# Mutating a nanobody against a Limosilactobacillus acetyltransferase

The surface covered by the nanobody combined helices, strands and loops of the target, ribosomal protein S18-alanine N-acetyltransferase from Limosilactobacillus. It presented a mixture of aromatic, aliphatic and charged side chains, mostly to the nanobody's CDR3 loop. All structures and binding outcomes described here were computed, not measured.

Target sequence: MPYVGTETMRFAPRTVLIGHSMIIIRQATAGLIPSMVAIEKAIYGFVPWDNNAFEVELRHKRRLYLVAQDKENGQVLGFAGLSINDYEADSHVTNIGVLPSFQRQGLGSKLFDILMMVSRKCGMKTMSLEVRRSNIEAQSLYERLGFMKTRLRRHYYVDNGEDAYEMSLVLRGEQENHDGRQINSGI

Starting nanobody sequence: EVQLVESGGGLVQAGGFLRLSCELRGSTFDKAYIAWFRQAPGKEREFVAGMSTTAHYAEFVKGRFTISRDNAKSTVYLQMSSLKPEDTAIYFCARAEHSIYPQRESFYDYWGRGTQVTVSS

Structure prediction before any mutation:
């Protein structure tokens, strides 16, 4: 039996085909933190989340972190994180990163699909996230996934004072909308 | 049992100053991120300032408010100067284990009850 009220979001590993690569997606462990940090450095040129931040996140009972690894060579190609707020029935995407060399092959969208599935299984009614106002590419991706801008947060990012859009997605339960599994594109 | 105890609120004239205190009891202080949020009537709660070793400030308080900490007393201070009527709010302190998203309220695991600050014109 899992922990009562703490678990939440157990995730059994899944293997998916992305491009020509077989990718295993599984819960992150402390041993994978260096790889997650390396992905951040590759994306941003600096490290917004350090080892301590990931360690705190990985042991938090209402947060789930997933890594995507190439099944043949073990390389971590991406990760994503989710924080569950049971009181508001909202799941928050805390972080998501895909190695630049593997971007635009659908891994980011697949990670989001999995986070949405987990959120629905936890009984969440919405997903939320923030995105830099300047990050038009990410905003466009989130809009294609069905997220809508709900709020402009002025001077939200402490590194450079950049504004953020808050974005939200209304979740639909799989049992309540049986034909919606193939219509995930209609989020 | 973890507690955050705010003090130092009160009534002050515009242009004045106050110092708020937030004491963390019942938990390890030395790596904790302690932040101040405020909420005016009818408005959303908003981040004001926070710190562990590095301080962060909302843009609307830069140059007017200073956050500091005293590890021996397990206390974080918010020195507020050049106060404006718009600063009138209940000020809450909150604690998190890291500073990744200092403005996201859901990352804080403990909250104080708040202390009222009222700035008269």
């Amino acid at each position: 039996m899992p922990y009562v009220g703490t678990e939440t979001m157990r995730f059994a590993p899944r293997t998916v085909l992305i491009g020509h690569s077989m990718i295993i997606i599984r819960q992150a462990t402390a041993g994978l933190i260096p790889s997650m940090v390396a992905i951040e450095k590759a994306i941003y040129g600096f490290v917004p989340w350090d080892n301590n931040a990931f360690e705190v996140e990985l042991r938090h009972k209402r947060r789930l972190y997933l890594v995507a690894q190439d099944k043949e060579n073990g390389q971590v190609l991406g990760f994503a994180g989710l924080s569950i707020n049971d009181y508001e029935a909202d799941s928050h995407v805390t972080n998501i990163g895909v190695l630049p060399s593997f971007q635009r092959q659908g891994l980011g969208s697949k990670l989001f699909d999995i986070l949405m599935m987990v959120s629905r299984k936890c009984g969440m009614k919405t997903m939320s996230l923030e995105v830099r106002r300047s990050n038009i590419e990410a905003q466009s991706l989130y809009e294609r996934l069905g997220f809508m801008k709900t709020r402009l947060r002025r001077h939200y990012y402490v590194d450079n004072g950049e504004d953020a859009y808050e974005m939200s997605l209304v979740l639909r339960g799989e049992q309540e909308n049986h034909d919606g599994r193939q219509i995930n594109s209609g989020i | 049992e973890v507690q955050l105890v705010e003090s130092g609120g009160g009534l002050v004239q515009a242009g004045g100053f106050l110092r708020l205190s937030c004491e963390l009891r019942g938990s390890t202080f030395d790596k904790a991120y302690i932040a101040w949020f405020r909420q005016a009537p009818g408005k959303e709660r908003e981040f004001v300032a926070g710190m562990s070793t590095t301080a962060h400030y909302a843009e609307f308080v830069k140059g007017r408010f200073t956050i500091s900490r005293d590890n021996a007393k397990s206390t974080v201070y918010l020195q507020m100067s050049s106060l404006k009527p718009e600063d009138t709010a209940i000020y809450f302190c909150a604690r998190a284990e890291h500073s990744i998203y200092p403005q996201r309220e859901s990352f804080y695991d403990y909250w104080g009850r708040g202390t009222q600050v009222t700035v008269s014109s």

Numbering runs sequentially along each chain rather than by an antibody scheme. Mutated residues belong to the nanobody, and the partners they contact belong to the target. Each variant was made from and compared with the working design, the best obtained up to that point.

## 1. Glu97 to Asp and Ser106 to Tyr

In CDR3, Glu97 lay against the target's Val56 and formed a salt bridge with Arg59, while Ser106 grazed Arg63. The variant was classified as neutral for predicted affinity and was not kept. The shorter Asp97 retained Val56 but lost the salt bridge. Tyr106 leaned on His92 and hydrogen-bonded to Arg63 through its backbone, and the nanobody gained contacts elsewhere with Tyr156, Tyr157 and His60. Gains and losses may have cancelled.

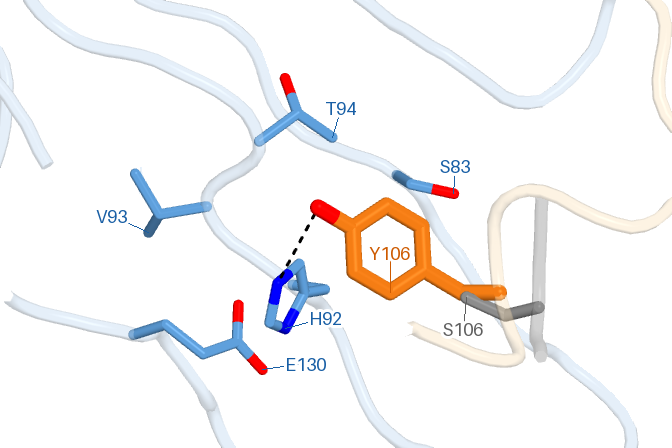
Ser106 to Tyr near target His92, Thr94 and Glu130, with the old side chain gray, the new one orange and target residues blue. These views use one predicted model apiece and draw its polar contacts as dashes; some don't hold up in repeat predictions, and the text doesn't count them.

## 2. Tyr101 to Ser and Arg104 to Leu

Both positions lie in CDR3. Tyr101 contacted Trp49 and Thr94, hydrogen-bonding to the latter's backbone, while Arg104 hydrogen-bonded to His92 and paired with Glu130. The variant was predicted to bind the target less strongly than the working design. No reliable pose emerged; losing the aromatic ring, the positive charge or both could have been responsible.

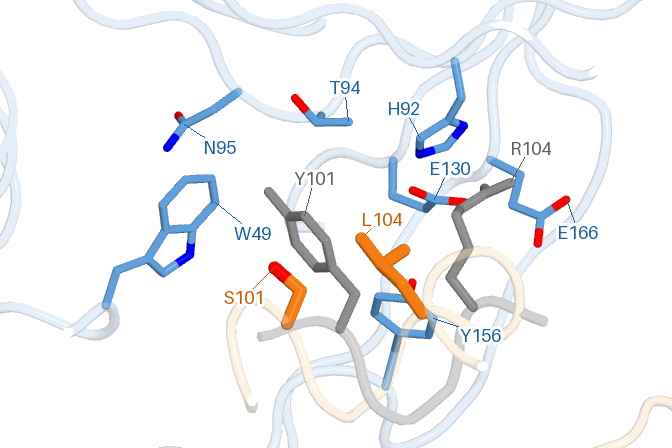
Tyr101 to Ser and Arg104 to Leu near target Trp49, His92, Thr94 and Glu130.

## 3. His98 to Tyr and Tyr101 to Phe

His98, in CDR3, rested on helical Ala53 and Val56 and hydrogen-bonded to Glu57; Tyr101 contacted Trp49 and Thr94. The model expected binding to fall and could not place the nanobody confidently. Tyrosine may have been too long for position 98, although phenylalanine also removed the hydroxyl at 101.

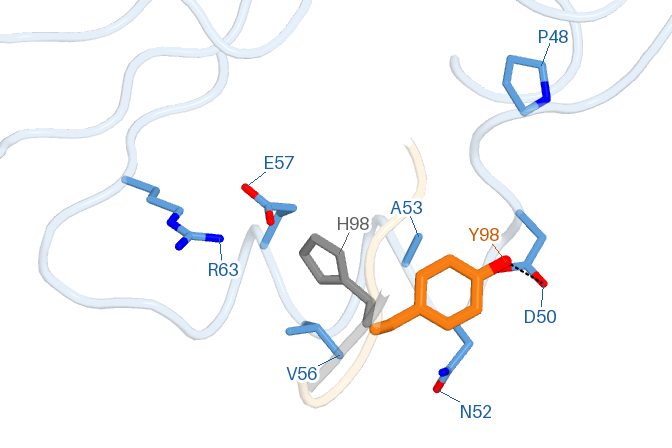
His98 to Tyr near target Ala53, Val56 and Glu57.

## 4. Arg104 to Tyr

The arginine that engaged His92 and Glu130 was replaced alone. This mutation was predicted to be affinity-reducing, and the pose became uncertain. Neutral tyrosine cannot form a salt bridge, suggesting that the charge opposite Glu130 mattered.

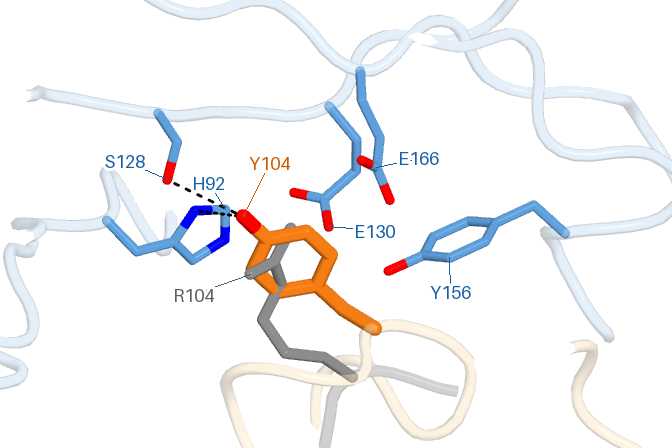
Arg104 to Tyr near target His92, Glu130 and Tyr156.

## 5. Glu97 to Gln and His98 to Arg

These neighbors both touched Val56, with Glu97 also engaging Arg59 and His98 engaging Ala53 and Glu57. Modelled binding was weaker than for the working design, with no dependable pose. Since the Arg59 salt bridge had been expendable in variant 1, the long arginine was the likelier cause, though it was not tested alone.

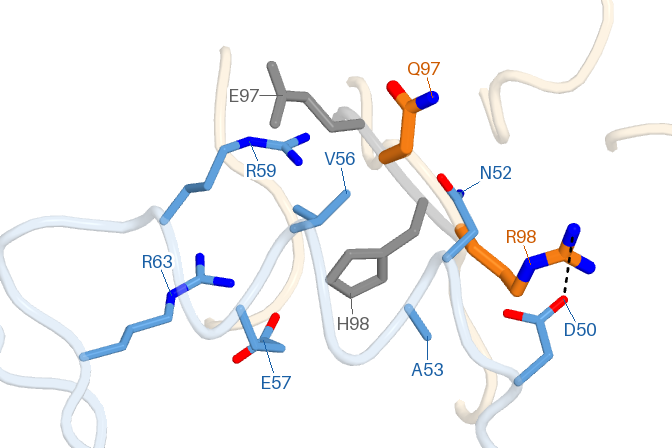
Glu97 to Gln and His98 to Arg near target Val56, Glu57 and Arg59.

## 6. His98 to Ser and Pro102 to Val

His98 sat against the helix bearing Glu57, and Pro102, also in CDR3, against Val158. Binding was expected to fall, and the model did not settle on a pose. Serine probably reached the helix poorly, while replacing proline may have loosened the loop.

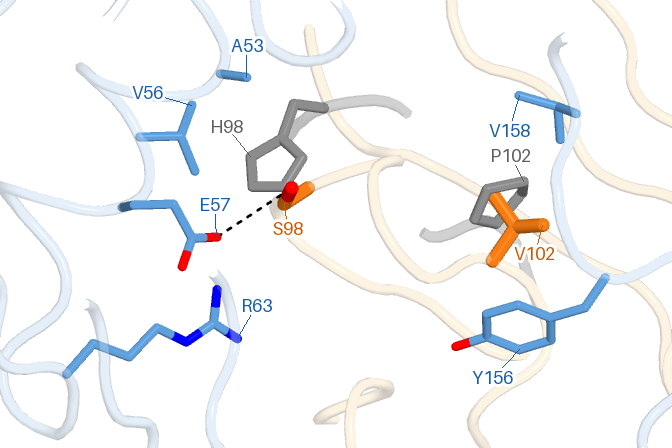
His98 to Ser and Pro102 to Val near target Val56, Glu57 and Val158.

## 7. Tyr57 to Phe and Ile100 to Gly

Tyr57, in CDR2, had no consistent partner, whereas Ile100, in CDR3, pressed on Trp49 and Ala53. The pair was predicted to be affinity-enhancing and was adopted into the working design. Phe57 only brushed Val158, and Gly100 only brushed Pro48 and Trp49, so the contacts did not explain the gain. Glycine may have let the loop settle more comfortably, but neither mutation was isolated.

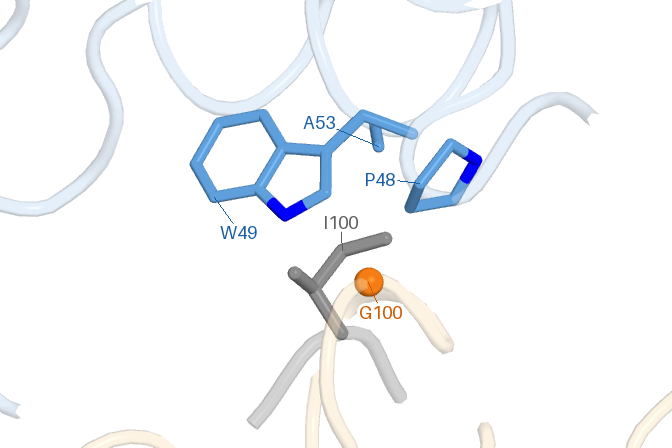
Ile100 to Gly near target Pro48, Trp49 and Ala53.

## 8. Arg104 to Lys

Arg104 still engaged His92 and Glu130. The lysine variant was predicted to bind about as strongly as the working design and was not retained. Lys104 preserved both the hydrogen bond and the salt bridge, although the nanobody lost its His56 contact with Val158 and a hydrogen bond from Gln103 to the Tyr156 backbone. A flexible, positively charged side chain appeared sufficient.

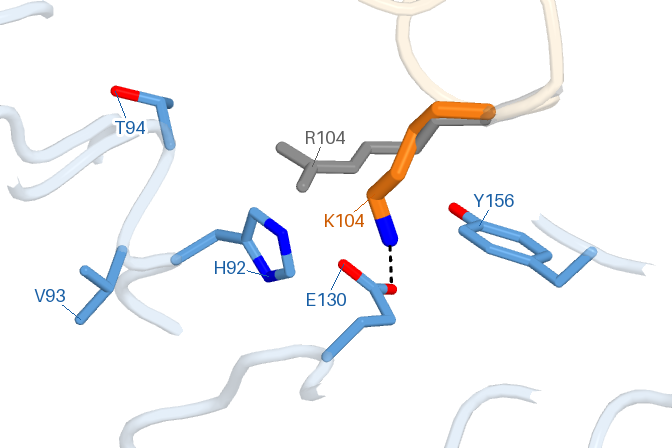
Arg104 to Lys near target His92, Thr94 and Glu130.

## 9. Tyr101 to Leu and Arg104 to Glu

Tyr101 now lacked a stable partner, while Arg104 kept His92 and Glu130. The model expected binding to fall sharply and gave no trustworthy pose. Repulsion between Glu104 and the target's Glu130 was a plausible cause, though leucine may have contributed.

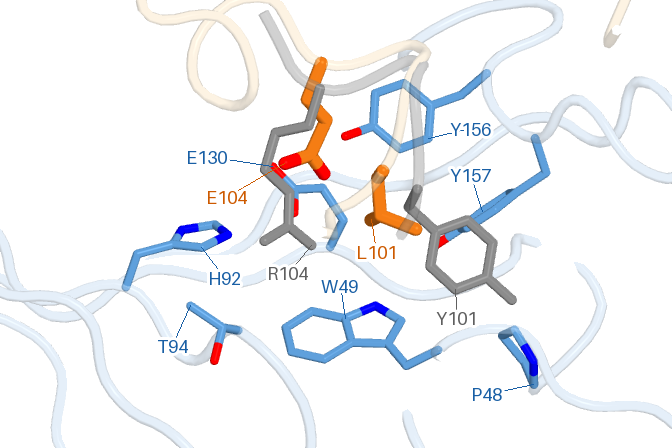
Tyr101 to Leu and Arg104 to Glu, laid onto the earlier design's pose, near target Trp49, His92 and Glu130.

## 10. Tyr101 to Arg and Pro102 to Ser

Tyr101 had no persistent contact, and Pro102 lay on Val158. The variant was classified as strongly affinity-reducing in the prediction, with its placement unresolved. Two ring-bearing residues had given way to flexible, polar ones, perhaps disturbing the loop's shape.

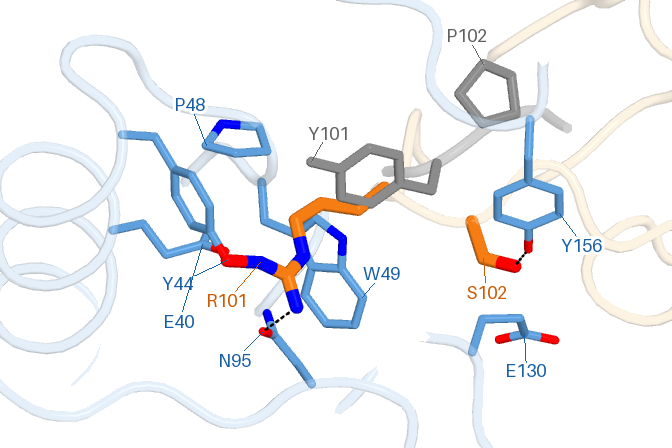
Tyr101 to Arg and Pro102 to Ser near target Tyr44, Trp49 and Tyr156.

## 11. Phe107 to Leu

Phe107, in CDR3, rested against Thr94. The variant was predicted to bind more strongly and became the working design. Leu107 merely skimmed Glu57, but the nanobody's Arg104 gained a hydrogen bond to the Thr94 backbone. Its framework also gained contacts, through Glu44 with Arg151 and the Arg45 backbone with Arg153, while the same His56 and Gln103 contacts were lost as in variant 8. The smaller side chain may have allowed the nanobody to seat better.

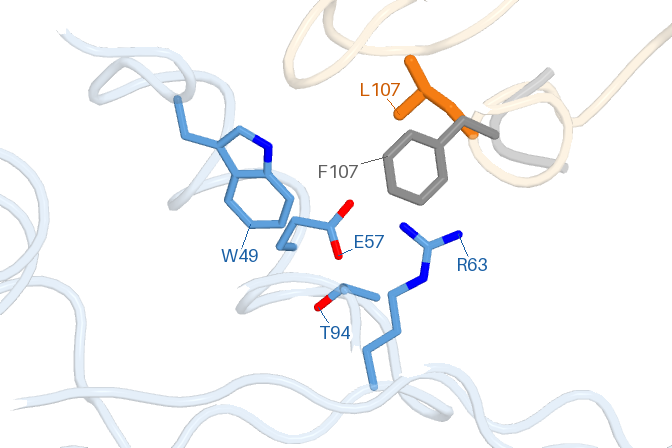
Phe107 to Leu near target Trp49, Glu57, Arg63 and Thr94.

## 12. Thr53 to Leu and His98 to Tyr

Thr53, in CDR2, made no regular contact; His98 touched Ala53, Val56 and Glu57, hydrogen-bonding to the last. Binding was expected to drop steeply, and no convincing pose was found. The mutation shared with variant 3 made Tyr98 the main suspect.

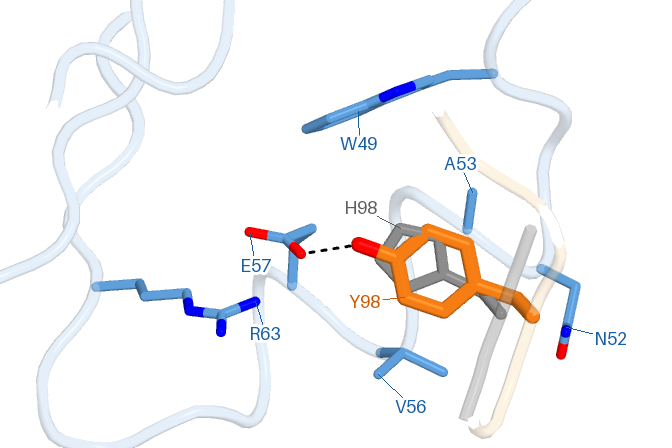
His98 to Tyr near target Trp49, Ala53, Val56 and Glu57.

## 13. His98 to Ser

The histidine facing Ala53, Val56 and Glu57 was changed alone. The mutation was predicted to reduce affinity greatly and left the pose undetermined. Serine was probably too short to reproduce either the ring's packing or its hydrogen bond.

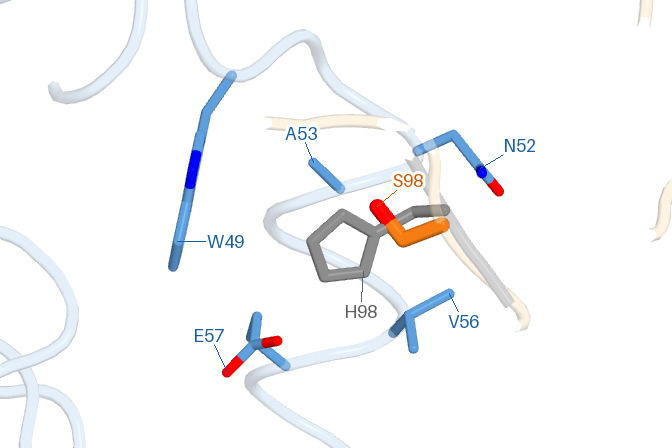
His98 to Ser, laid onto the earlier design's pose, near target Ala53, Val56 and Glu57.

## 14. Phe57 to Met

Phe57 made only glancing contact with Val158. Modelled binding was about as strong as before, and the working design was unchanged. Met57 touched Val158 just as lightly, and the nanobody's Glu97 gained a backbone hydrogen bond to Asn52. This peripheral position seemed to accept either hydrophobic residue.

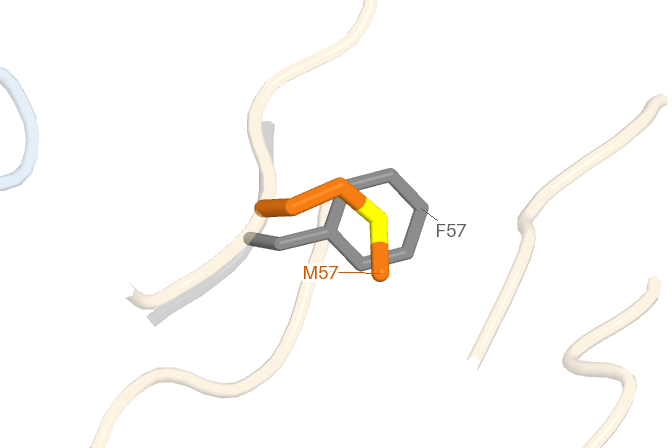
Phe57 to Met, with no target residue close enough to be drawn.

## 15. Gln103 to Glu and Glu105 to Leu

In CDR3, Gln103 lay along Tyr156, Tyr157 and Val158, while Glu105 grazed Arg153. The model expected binding to rise, and both mutations were carried forward. Glu103 kept that packing and added a hydrogen bond to the Val158 backbone, whereas Leu105 had no stable partner. The nanobody's His56 regained Val158 and its Ser106 hydrogen-bonded to Arg63 and His92, though Arg104 lost packing on Thr94. A carboxylate is a good acceptor for a backbone amide, which may have helped, but the mutations' effects were not separated.

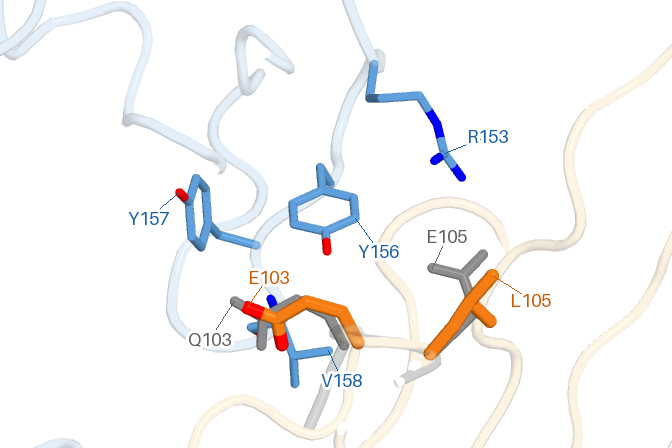
Gln103 to Glu and Glu105 to Leu near target Arg153, Tyr156, Tyr157 and Val158.

## 16. His98 to Leu and Gly100 to Val

His98 now touched Trp49 as well as its helical partners, and the Gly100 backbone hydrogen-bonded to Trp49. The prediction classed the variant as strongly affinity-reducing, without a credible pose. Leucine's side chain could not hydrogen-bond to Glu57, and branched valine may have hindered the loop's close approach.

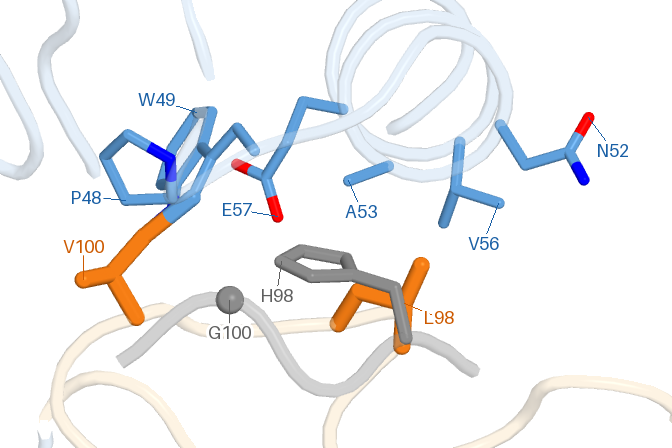
His98 to Leu and Gly100 to Val near target Trp49, Ala53 and Glu57.

## 17. Pro102 to Ile and Asp109 to Arg

Pro102 contacted Val158, and Asp109, late in CDR3, formed a salt bridge with Arg63. The variant was predicted to bind far less strongly and could not be positioned with confidence. Arg109 may have repelled the target's Arg63, and losing the proline may have added to the cost.

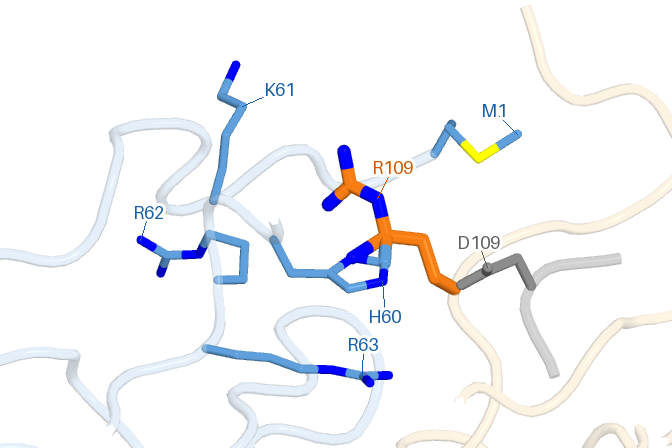
Asp109 to Arg near target His60, Lys61, Arg62 and Arg63.

## The best design and what the target favors

Variant 15 was the best overall, combining Tyr57 to Phe, Ile100 to Gly, Gln103 to Glu, Glu105 to Leu and Phe107 to Leu. It was predicted to bind far better than the starting nanobody, with a confidently modelled interface.

Final nanobody sequence: EVQLVESGGGLVQAGGFLRLSCELRGSTFDKAYIAWFRQAPGKEREFVAGMSTTAHFAEFVKGRFTISRDNAKSTVYLQMSSLKPEDTAIYFCARAEHSGYPERLSLYDYWGRGTQVTVSS

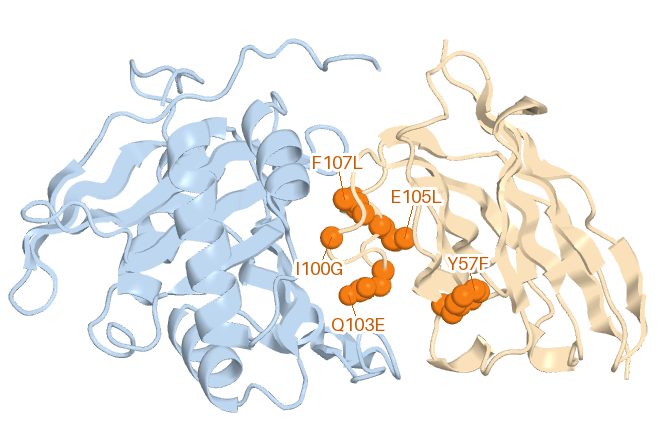
The final complex, with the target pale blue, the nanobody pale orange and side chains that differ from the start as orange spheres.

The predictions most clearly favored histidine at nanobody position 98, packed against the target's helix and hydrogen-bonded to Glu57, and arginine or lysine at 104, opposite Glu130. They also favored leucine over phenylalanine at 107. Glycine at 100 beside Trp49 and glutamate at 103 along the Tyr156 to Val158 loop were supported only as parts of paired mutations.

Evidence for keeping the nanobody's Tyr101 against Pro48, Trp49 and Tyr157, its Pro102 against Val158 and its Asp109 opposite Arg63 likewise came from pairs. Its Glu44 and Glu59 contacted the target's Arg151 and His155, respectively, but went untested, while positions 57, 97 and 106 tolerated some change. The predictions argued chiefly against replacing His98, removing the positive charge at 104, or placing like charges opposite the target's Glu130 and Arg63.